# Designing an antibody Fv against a Hamiltosporidium Sm-like protein

The target is a putative U6 snRNA-associated Sm-like protein from Hamiltosporidium.

Target sequence: MYPLTLIRISKGKNIEVELKNNDIYEGQLIECDLLMNMHLSTVVVKSLSKDPYFLEDCFLKGSVIKFVKLKENAMNKQEILEKRSQKNKVK

Starting Fv, with heavy (HC) and light (LC) chains each numbered sequentially: VH: EVKLVESGGGLVKPGGSLKLSCAASGFTLSDYSMSWVRQTADKRLEWVASIFINGATKYSGSVKGRFTISRDIARNILYLQMSSLRSEDTAMYYCARGDKYTKALEYWGQGTLVTVSA VL: DVVVTQTPLSLPVSLGDQASISCRSSQSLLLGFGVIRLEWYLQKPGQSPKLLIYKASDRASGVPDRFSGSGSGTDFTLKISRVEAEDLGVYYCFQTYQTPYTFGGGTKLEIK

Predicted structure:
Amino acid sequence: MYPLTLIRISKGKNIEVELKNNDIYEGQLIECDLLMNMHLSTVVVKSLSKDPYFLEDCFLKGSVIKFVKLKENAMNKQEILEKRSQKNKVK
Amino acid sequence: EVKLVESGGGLVKPGGSLKLSCAASGFTLSDYSMSWVRQTADKRLEWVASIFINGATKYSGSVKGRFTISRDIARNILYLQMSSLRSEDTAMYYCARGDKYTKALEYWGQGTLVTVSA
Amino acid sequence: DVVVTQTPLSLPVSLGDQASISCRSSQSLLLGFGVIRLEWYLQKPGQSPKLLIYKASDRASGVPDRFSGSGSGTDFTLKISRVEAEDLGVYYCFQTYQTPYTFGGGTKLEIK
Repeated sequence: MYPLTLIRISKGKNIEVELKNNDIYEGQLIECDLLMNMHLSTVVVKSLSKDPYFLEDCFLKGSVIKFVKLKENAMNKQEILEKRSQKNKVK
Repeated sequence: EVKLVESGGGLVKPGGSLKLSCAASGFTLSDYSMSWVRQTADKRLEWVASIFINGATKYSGSVKGRFTISRDIARNILYLQMSSLRSEDTAMYYCARGDKYTKALEYWGQGTLVTVSA
Repeated sequence: DVVVTQTPLSLPVSLGDQASISCRSSQSLLLGFGVIRLEWYLQKPGQSPKLLIYKASDRASGVPDRFSGSGSGTDFTLKISRVEAEDLGVYYCFQTYQTPYTFGGGTKLEIK
């Protein structure tokens, strides 16, 4: 299972983060720690209650995140295969 | 190799217009934030405008409403459309590429000179 | 607007001297997760500006280790441990904490 690992290898890529309040943050992942706290840059915030707006940087605590949407072609498939191979060796 | 080459500078009268170009090579323009920075004769630097990877733009207060930053992704060219030019817009104009993570201006062109004079 | 103020405006040195340049911000440049949006640039005569330091203290690629940046919140310092002839020029601090992004007024490093 790779949910946090898949997110962390998406650094530099555009991702979509839905918060528990249903707002959607779409932007470039700059950093993600082990608690899923995130630094996003170049962010468009989409909300049902107001017009979309731009943030240069935003910092999200993992506790407010509902889920993260990653696109398959935004990930390096070679890095995913290497992570699986390393796990098999450790066992 | 990353390379930025500005062009389109020249002499223009107050109230006039000029369009600067920055030809980019060695990278895809839309993958990075891009900026225009100008330098006046007294060597002071001023950030002019930036365009982010998603196309959003920001301007300094001194140029907002008069200048437009844009890009042609197919040709890999950054632009600065300048209108209502004033004598204080006289400067060397640089384009610069921001780093993906830090936004620091890692690569600069050699600049193009704009002179606004009657 | 965030204002950054450099001192001194001119810094005469002898080759081999230690040099120190100050940059003070009108407000903290610290973002979340310890990210500091302060950079240092050098412009040598006849050249474009060149990045030296980002995040207040991290050297850019190819920058010699005689250059060091330090600082917290509002007060930042660039030090050159042993000045060489190729270090002469004008040094600028630059904040990207919030738009409008702003440069310091510059510090000219020159021979006594």

All structures and outcomes here are computed predictions, and experiments might show otherwise.

## Trial 1

What happens on mutating HC Lys100 to Arg, LC Gly32 to Val and LC Thr99 to Lys?

Prediction: The variant comes out far behind the starting design, which remains the baseline. The original residues only graze the target, and with three larger side chains the Fv has no reliable placement. Crowding is possible, but no single mutation can be blamed.

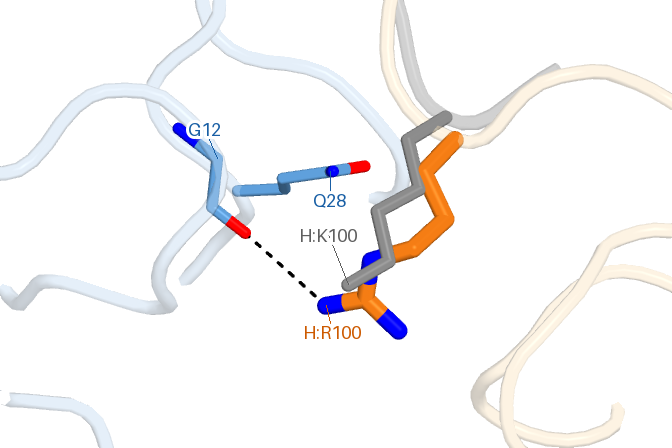
HC Lys100 to Arg near target Gly12 and Gln28, with the old side chain gray, the new one orange and target residues blue. These views use one predicted model apiece and draw its polar contacts as dashes; the discussion ignores those that don't recur across predictions.

## Trial 2

How do HC Phe52 to Trp, HC Asn54 to Lys and HC Tyr101 to His fare together?

Prediction: They fall far behind and are dropped. In the baseline, HC Phe52 rests against target Phe54 and Glu56, HC Asn54 against target Thr42, and HC Tyr101 against target Lys11, Gly12 and Ile30. The variant's position is too uncertain to show which change matters.

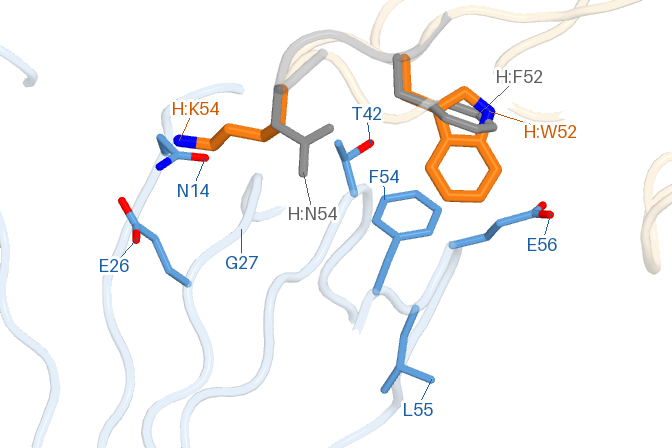
HC Phe52 to Trp and HC Asn54 to Lys, overlaid on the earlier pose near target Glu26, Thr42, Phe54 and Glu56.

## Trial 3

What does LC Gly32 to Leu do alone?

Prediction: It comes out about level, so the baseline stays. Leucine lies against target Phe59, which glycine hardly reaches. The Fv also shifts: HC Asn54 gains a hydrogen bond to the backbone of target Glu26, while contacts with target Thr42, Ile30 and Asn37 are lost. Gains and losses may cancel.

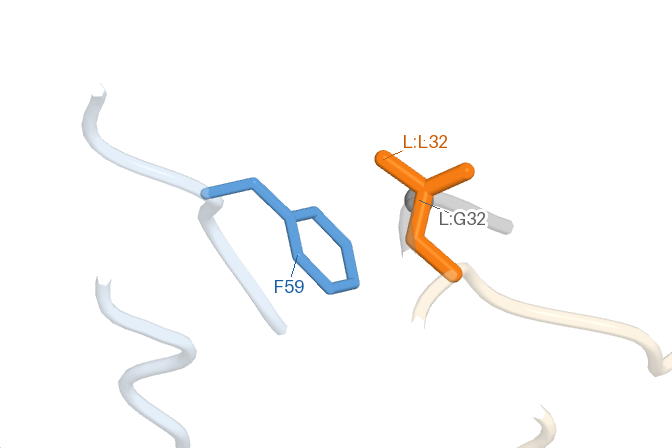
LC Gly32 to Leu beside target Phe59.

## Trial 4

What follows from HC Phe52 to Ile, HC Ile53 to His and LC Phe33 to Gln?

Prediction: This set lands far behind and is discarded, with no dependable model of the complex. LC Phe33 originally covers target Asn37, Met38, His39 and Phe59, and HC Ile53 meets target Gln28 and Thr42. Removing an aromatic ring from each chain may cost too much nonpolar contact.

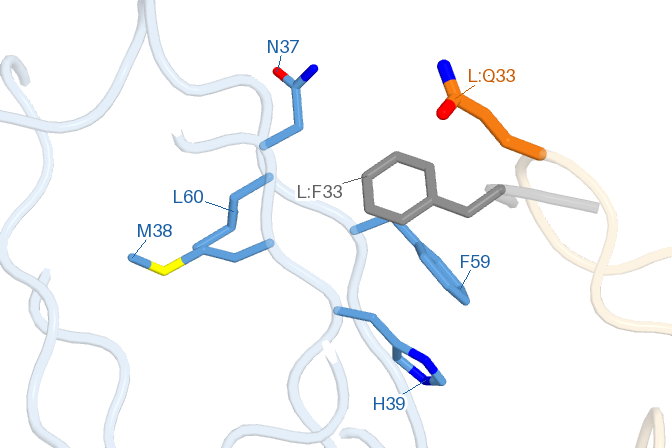
LC Phe33 to Gln, overlaid on the earlier pose near target Asn37, Met38, His39 and Phe59.

## Trial 5

Where do HC Ala56 to Phe, HC Lys103 to His and LC Phe33 to Leu leave the design?

Prediction: Far behind the baseline, which stands. HC Lys103 originally forms a salt bridge with target Asp57, which the shorter, mostly neutral histidine is unlikely to keep. A ring at HC 56 might also crowd target Phe54. Without a trustworthy pose, both explanations are tentative.

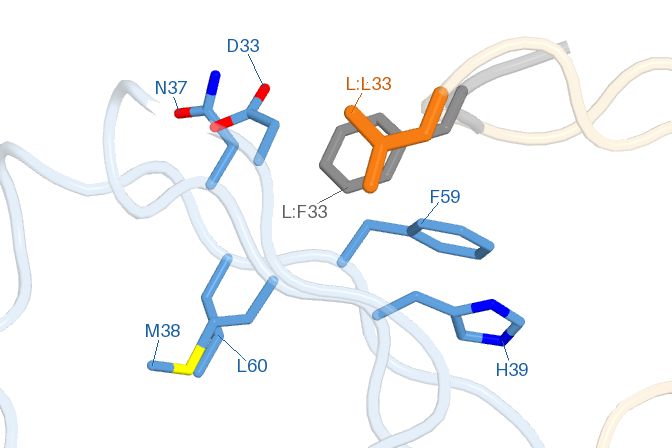
LC Phe33 to Leu near target Asn37, Met38, His39 and Phe59.

## Trial 6

What is the effect of HC Lys100 to Tyr?

Prediction: It comes out ahead and becomes the baseline. Lysine at this CDR-H3 position only brushes target Gln28 and Ile30, whereas tyrosine lies against both, plus target Lys11 and Gly12. A broad ring probably covers this surface better than a flexible, charged chain. The pose also shifts, bringing HC Ile53 onto target Lys13 and Asn14 and letting HC Asn54 hydrogen-bond to the backbone of target Glu26.

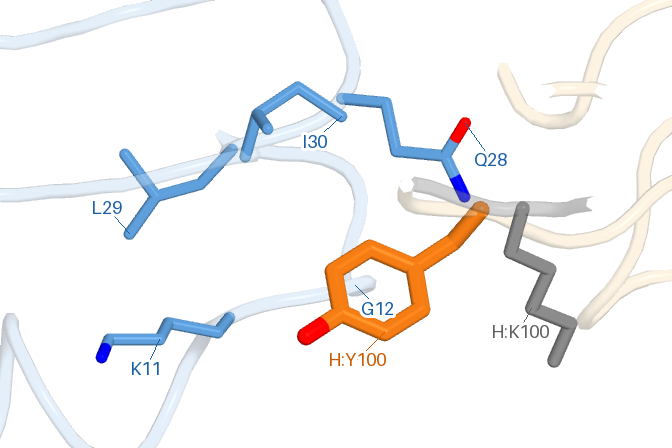
HC Lys100 to Tyr near target Lys11, Gly12, Gln28 and Ile30.

## Trial 7

How does the design respond to HC Lys58 to Arg, HC Lys103 to Arg and LC Val35 to Phe?

Prediction: It moves ahead, and all three mutations join the baseline. HC Arg103 keeps lysine's salt bridges to target Glu56 and Asp57 and adds a hydrogen bond to target Ser41, as suits its broad guanidinium group. LC Phe35 reaches target His39, where valine had no lasting contact, and HC Arg58 stays against target Phe54. LC Thr99 also gains a hydrogen bond to target Glu56. The credit cannot be divided among the mutations.

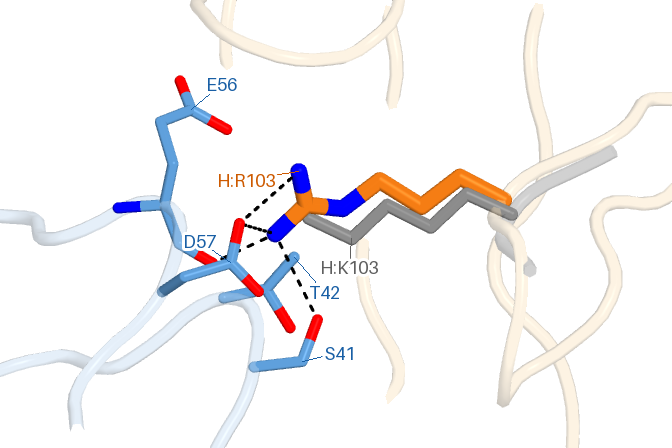
HC Lys103 to Arg near target Ser41, Glu56 and Asp57.

## Trial 8

What comes of HC Tyr100 to Lys, LC Phe35 to Tyr and LC Ile36 to Leu?

Prediction: The variant comes out behind and is set aside. HC Lys100 trades the ring's packing for a hydrogen bond from its backbone to target Gln28, and the Fv shifts. LC Tyr35 still meets target His39, and LC 36 has no stable contact either way, so the lost HC ring is the likeliest cause.

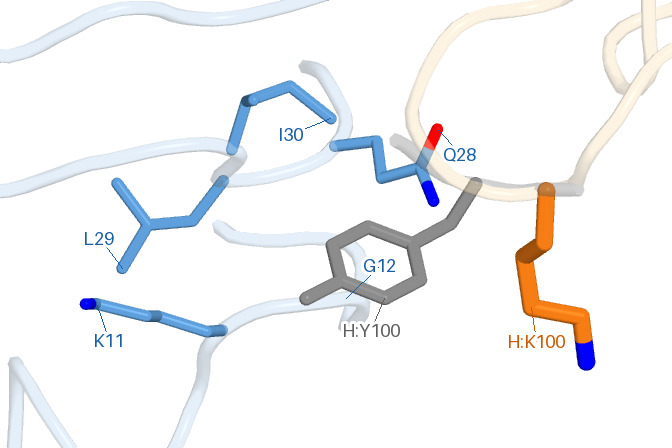
HC Tyr100 to Lys near target Lys11, Gly12, Gln28 and Ile30.

## Trial 9

What about HC Arg58 to Asn, HC Tyr100 to Gln and LC Tyr97 to Ser?

Prediction: The combination trails far behind, leaving the baseline unchanged. HC Asn58 exchanges packing against target Phe54 for a hydrogen bond to target Glu56. HC Gln100 holds target Gln28 only through its own backbone, and LC Ser97, like the tyrosine, hardly meets the target. The new polar contacts apparently cannot make up for the loss of three large side chains.

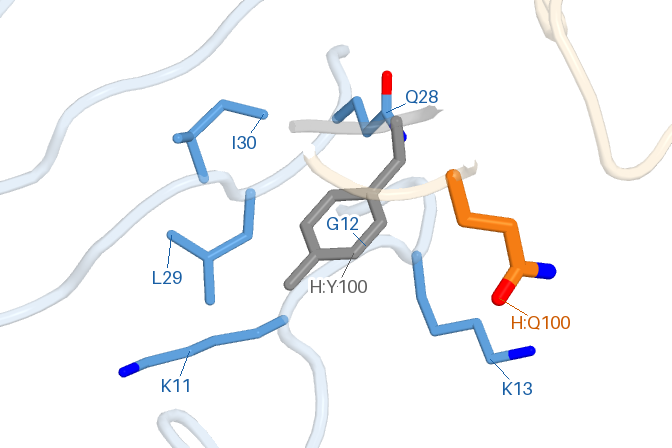
HC Tyr100 to Gln near target Lys11, Gly12, Gln28 and Ile30.

## Trial 10

How do HC Phe52 to Val, HC Arg103 to Lys and LC Tyr101 to Ser compare with the baseline?

Prediction: They come out far behind and are not kept. HC Val52 no longer reaches target Phe54, HC Lys103 lacks the hydrogen bond to target Ser41, and LC Ser101 loses the one to target Glu56. The salt bridges from HC 103 survive, suggesting that charge pairing alone is not enough.

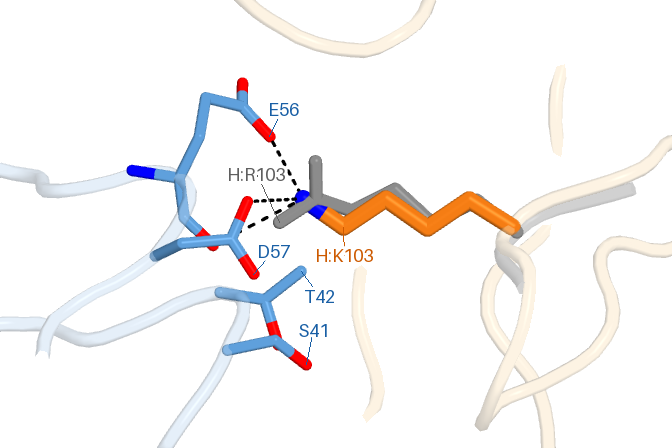
HC Arg103 to Lys near target Ser41, Glu56 and Asp57.

## Trial 11

What changes with HC Ser33 to Ala?

Prediction: The two designs are roughly tied, and the baseline keeps serine. Serine only skims target Gln28 and alanine makes no lasting contact, so the hydroxyl seems to contribute little.

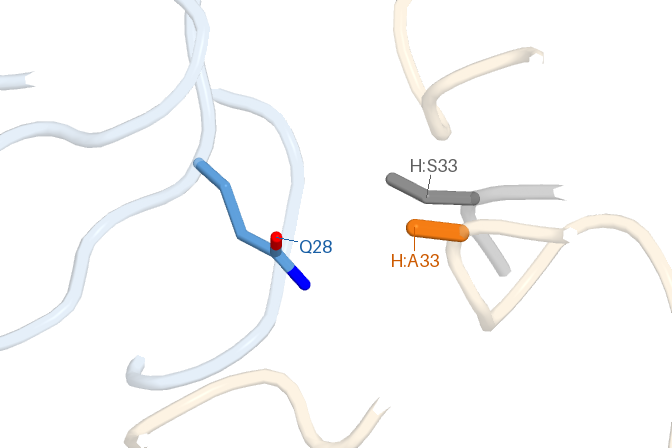
HC Ser33 to Ala near target Gln28.

## Trial 12

How does LC Tyr97 to Asn fare alone?

Prediction: It drops far behind, so tyrosine stays. Direct contacts do not explain this, since both residues at most graze the target. However, LC Leu31 loses its packing against target Asp57, as does LC Thr99 against target Glu56. The ring may therefore brace the surrounding loops, and its removal could also have mattered in trial 9.

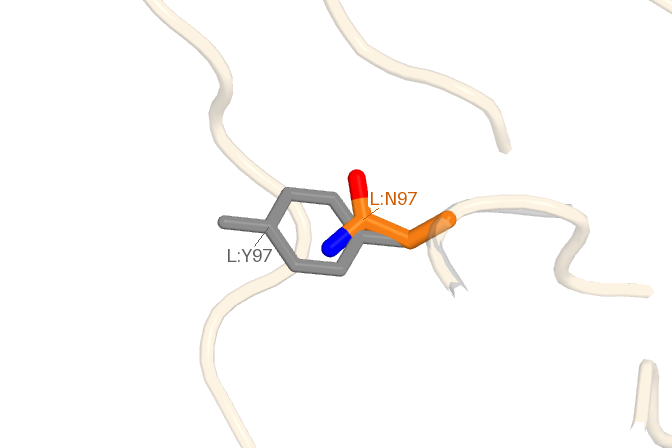
LC Tyr97 to Asn, with the old binder overlaid on the new pose and no target residue close enough to draw.

## Trial 13

What results from HC Arg58 to Ile, LC Tyr97 to His and LC Tyr101 to Leu?

Prediction: The variant finishes far behind and is dropped, with no credible placement on the target. Leucine cannot reproduce the hydrogen bond from LC Tyr101 to target Glu56, and HC Ile58 may miss target Phe54. LC His97 might also support the loops less well than tyrosine.

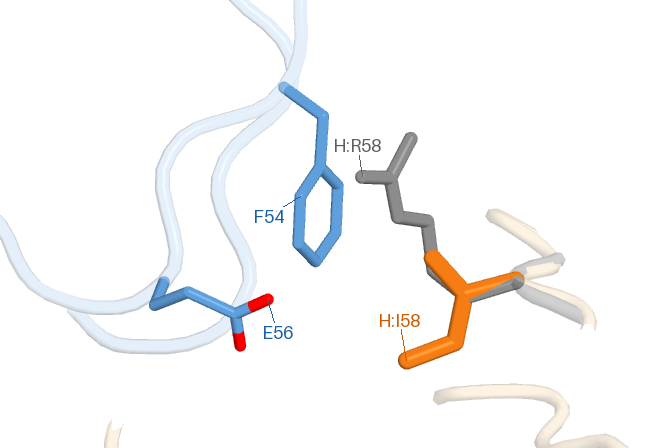
HC Arg58 to Ile, overlaid on the earlier pose near target Phe54 and Glu56.

## Trial 14

What do LC Leu31 to Val, LC Thr99 to Pro and LC Tyr101 to Ser do together?

Prediction: They put the design far behind, and the baseline holds. LC Val31 keeps target Asp57 and adds target His39, but LC 99 and 101 lose their hydrogen bonds to target Glu56. Proline has neither a hydroxyl nor a backbone NH to donate. A new salt bridge from HC Arg58 to that glutamate apparently does not compensate.

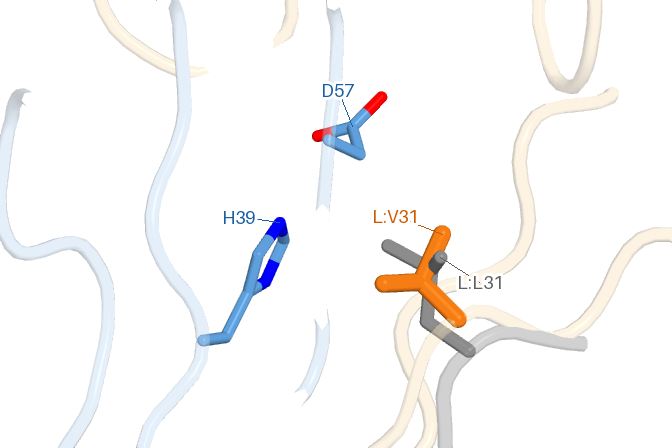
LC Leu31 to Val near target His39 and Asp57, with the old binder overlaid on the new pose.

## Trial 15

Where do HC Asn54 to Gln, LC Phe35 to Asn and LC Thr99 to Lys lead?

Prediction: The result is far behind, and none is retained. As the Fv shifts, the longer HC Gln54 leaves target Glu26 and sits against target Thr42 and Val44. LC Asn35 scarcely reaches target His39. Despite its complementary charge, LC Lys99 loses threonine's hydrogen bonds to target Glu56, perhaps because it is too long for the site.

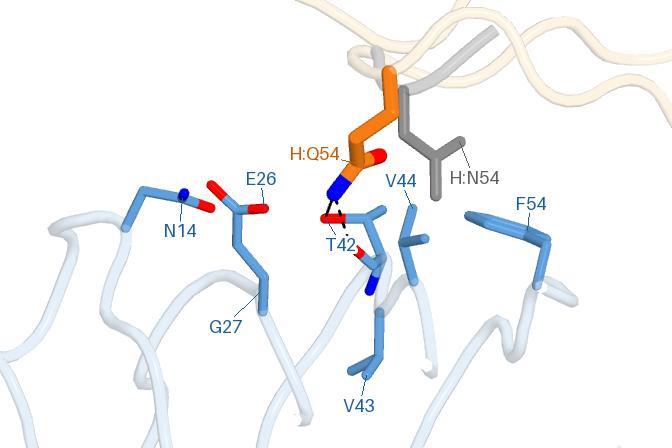
HC Asn54 to Gln near target Glu26, Thr42 and Val44, with the old binder overlaid on the new pose.

## Trial 16

What happens with HC Tyr100 to Lys by itself?

Prediction: Lysine comes out behind, and the baseline keeps tyrosine. Ring packing again gives way to a hydrogen bond from the HC backbone to target Gln28, and HC Ile53 slides from target Lys13, Asn14 and Gln28 onto target Thr42. This mutation could thus account for trial 8, and the ring appears to help set the whole pose.

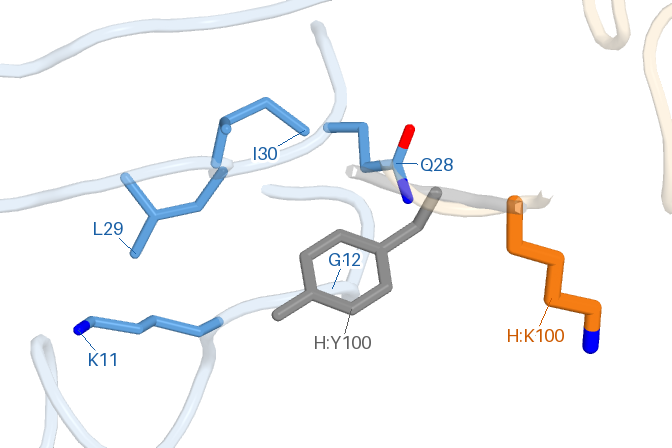
HC Tyr100 to Lys beside target Lys11, Gly12, Gln28 and Ile30.

## Trial 17

What is the outcome of HC Phe52 to Pro, HC Tyr100 to Arg and LC Gln98 to Tyr?

Prediction: The baseline stays, with this variant far behind. HC Pro52 keeps target Thr42 but loses target Phe54, while LC Tyr98, like glutamine, only brushes target Glu56. HC Arg100 holds target Gln28 through its own backbone, again suggesting that a long polar chain cannot replace the ring.

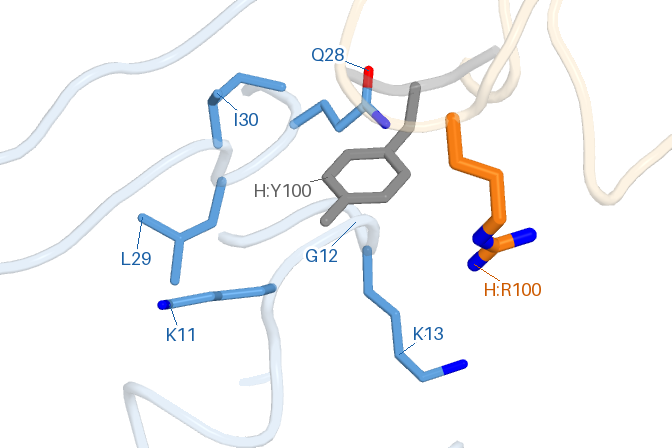
HC Tyr100 to Arg near target Lys11, Gly12, Gln28 and Ile30.

## Trial 18

How do HC Ser33 to Ala, HC Gly98 to Ala and LC Gly32 to Arg fare?

Prediction: They come out ahead and form the new baseline. LC Arg32 settles against target Phe59, neither alanine has a stable target contact, and HC Arg103 loses its salt bridge to target Glu56. The contacts do not fully explain the gain: HC Ala33 alone was level, as was LC Leu32, which also reached target Phe59 on an earlier baseline. Arginine's charge or a stiffer loop with HC Ala98 may help, but neither is isolated.

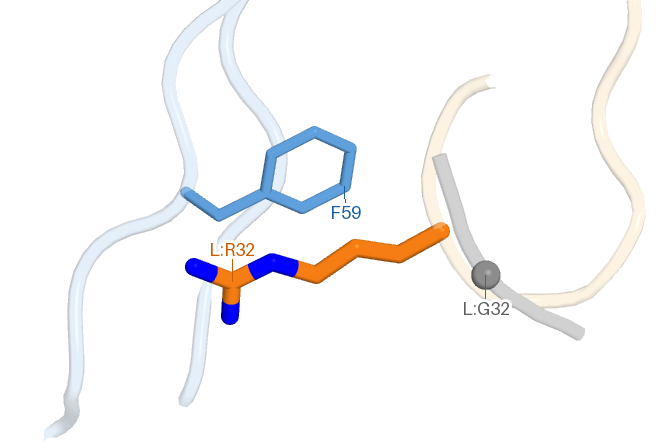
LC Gly32 to Arg beside target Phe59.

## What does this target want from a binder?

The best design overall comes from trial 18 and is far ahead of the start in the prediction, with a confidently modelled interface. It carries HC Ala33, Arg58, Ala98, Tyr100 and Arg103, and LC Arg32 and Phe35.

Final sequence: VH: EVKLVESGGGLVKPGGSLKLSCAASGFTLSDYAMSWVRQTADKRLEWVASIFINGATRYSGSVKGRFTISRDIARNILYLQMSSLRSEDTAMYYCARADYYTRALEYWGQGTLVTVSA VL: DVVVTQTPLSLPVSLGDQASISCRSSQSLLLRFGFIRLEWYLQKPGQSPKLLIYKASDRASGVPDRFSGSGSGTDFTLKISRVEAEDLGVYYCFQTYQTPYTFGGGTKLEIK

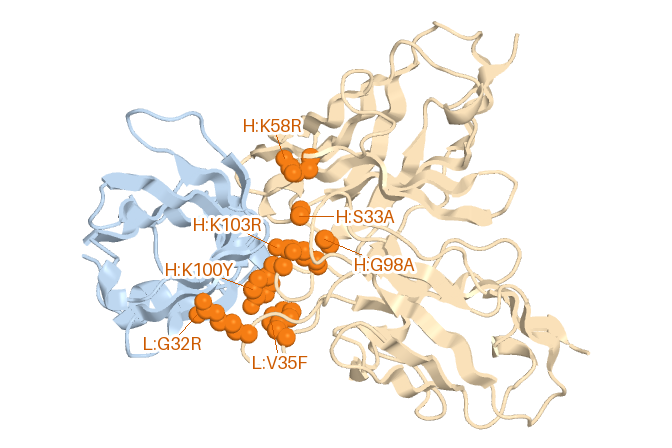
The whole final complex, with the target pale blue, the binder pale orange and side chains that differ from the start as orange spheres.

The predictions favor tyrosine at HC 100, spread over target Lys11, Gly12, Gln28 and Ile30. In that pose, HC Ile53 covers target Lys13 and Asn14, and HC Asn54 hydrogen-bonds to the target backbone.

Around target Glu56 and Asp57, they favor positive charge together with well-placed hydrogen-bond donors: HC Arg103, LC Arg37 and LC Thr99. The target's rings are best met by large side chains, with HC Phe52 and Arg58 on target Phe54, LC Arg32 and Phe33 on target Phe59, and LC Phe35 on target His39. These preferences rest on modelled contacts and grouped mutations, so each is less certain individually.

The clearest changes to avoid are lysine at HC 100 and asparagine in place of LC Tyr97, which matters despite hardly touching the target. Every combination that replaces HC Phe52, LC Phe33, LC Thr99 or LC Tyr101 also comes out far behind, so the predictions favor keeping them.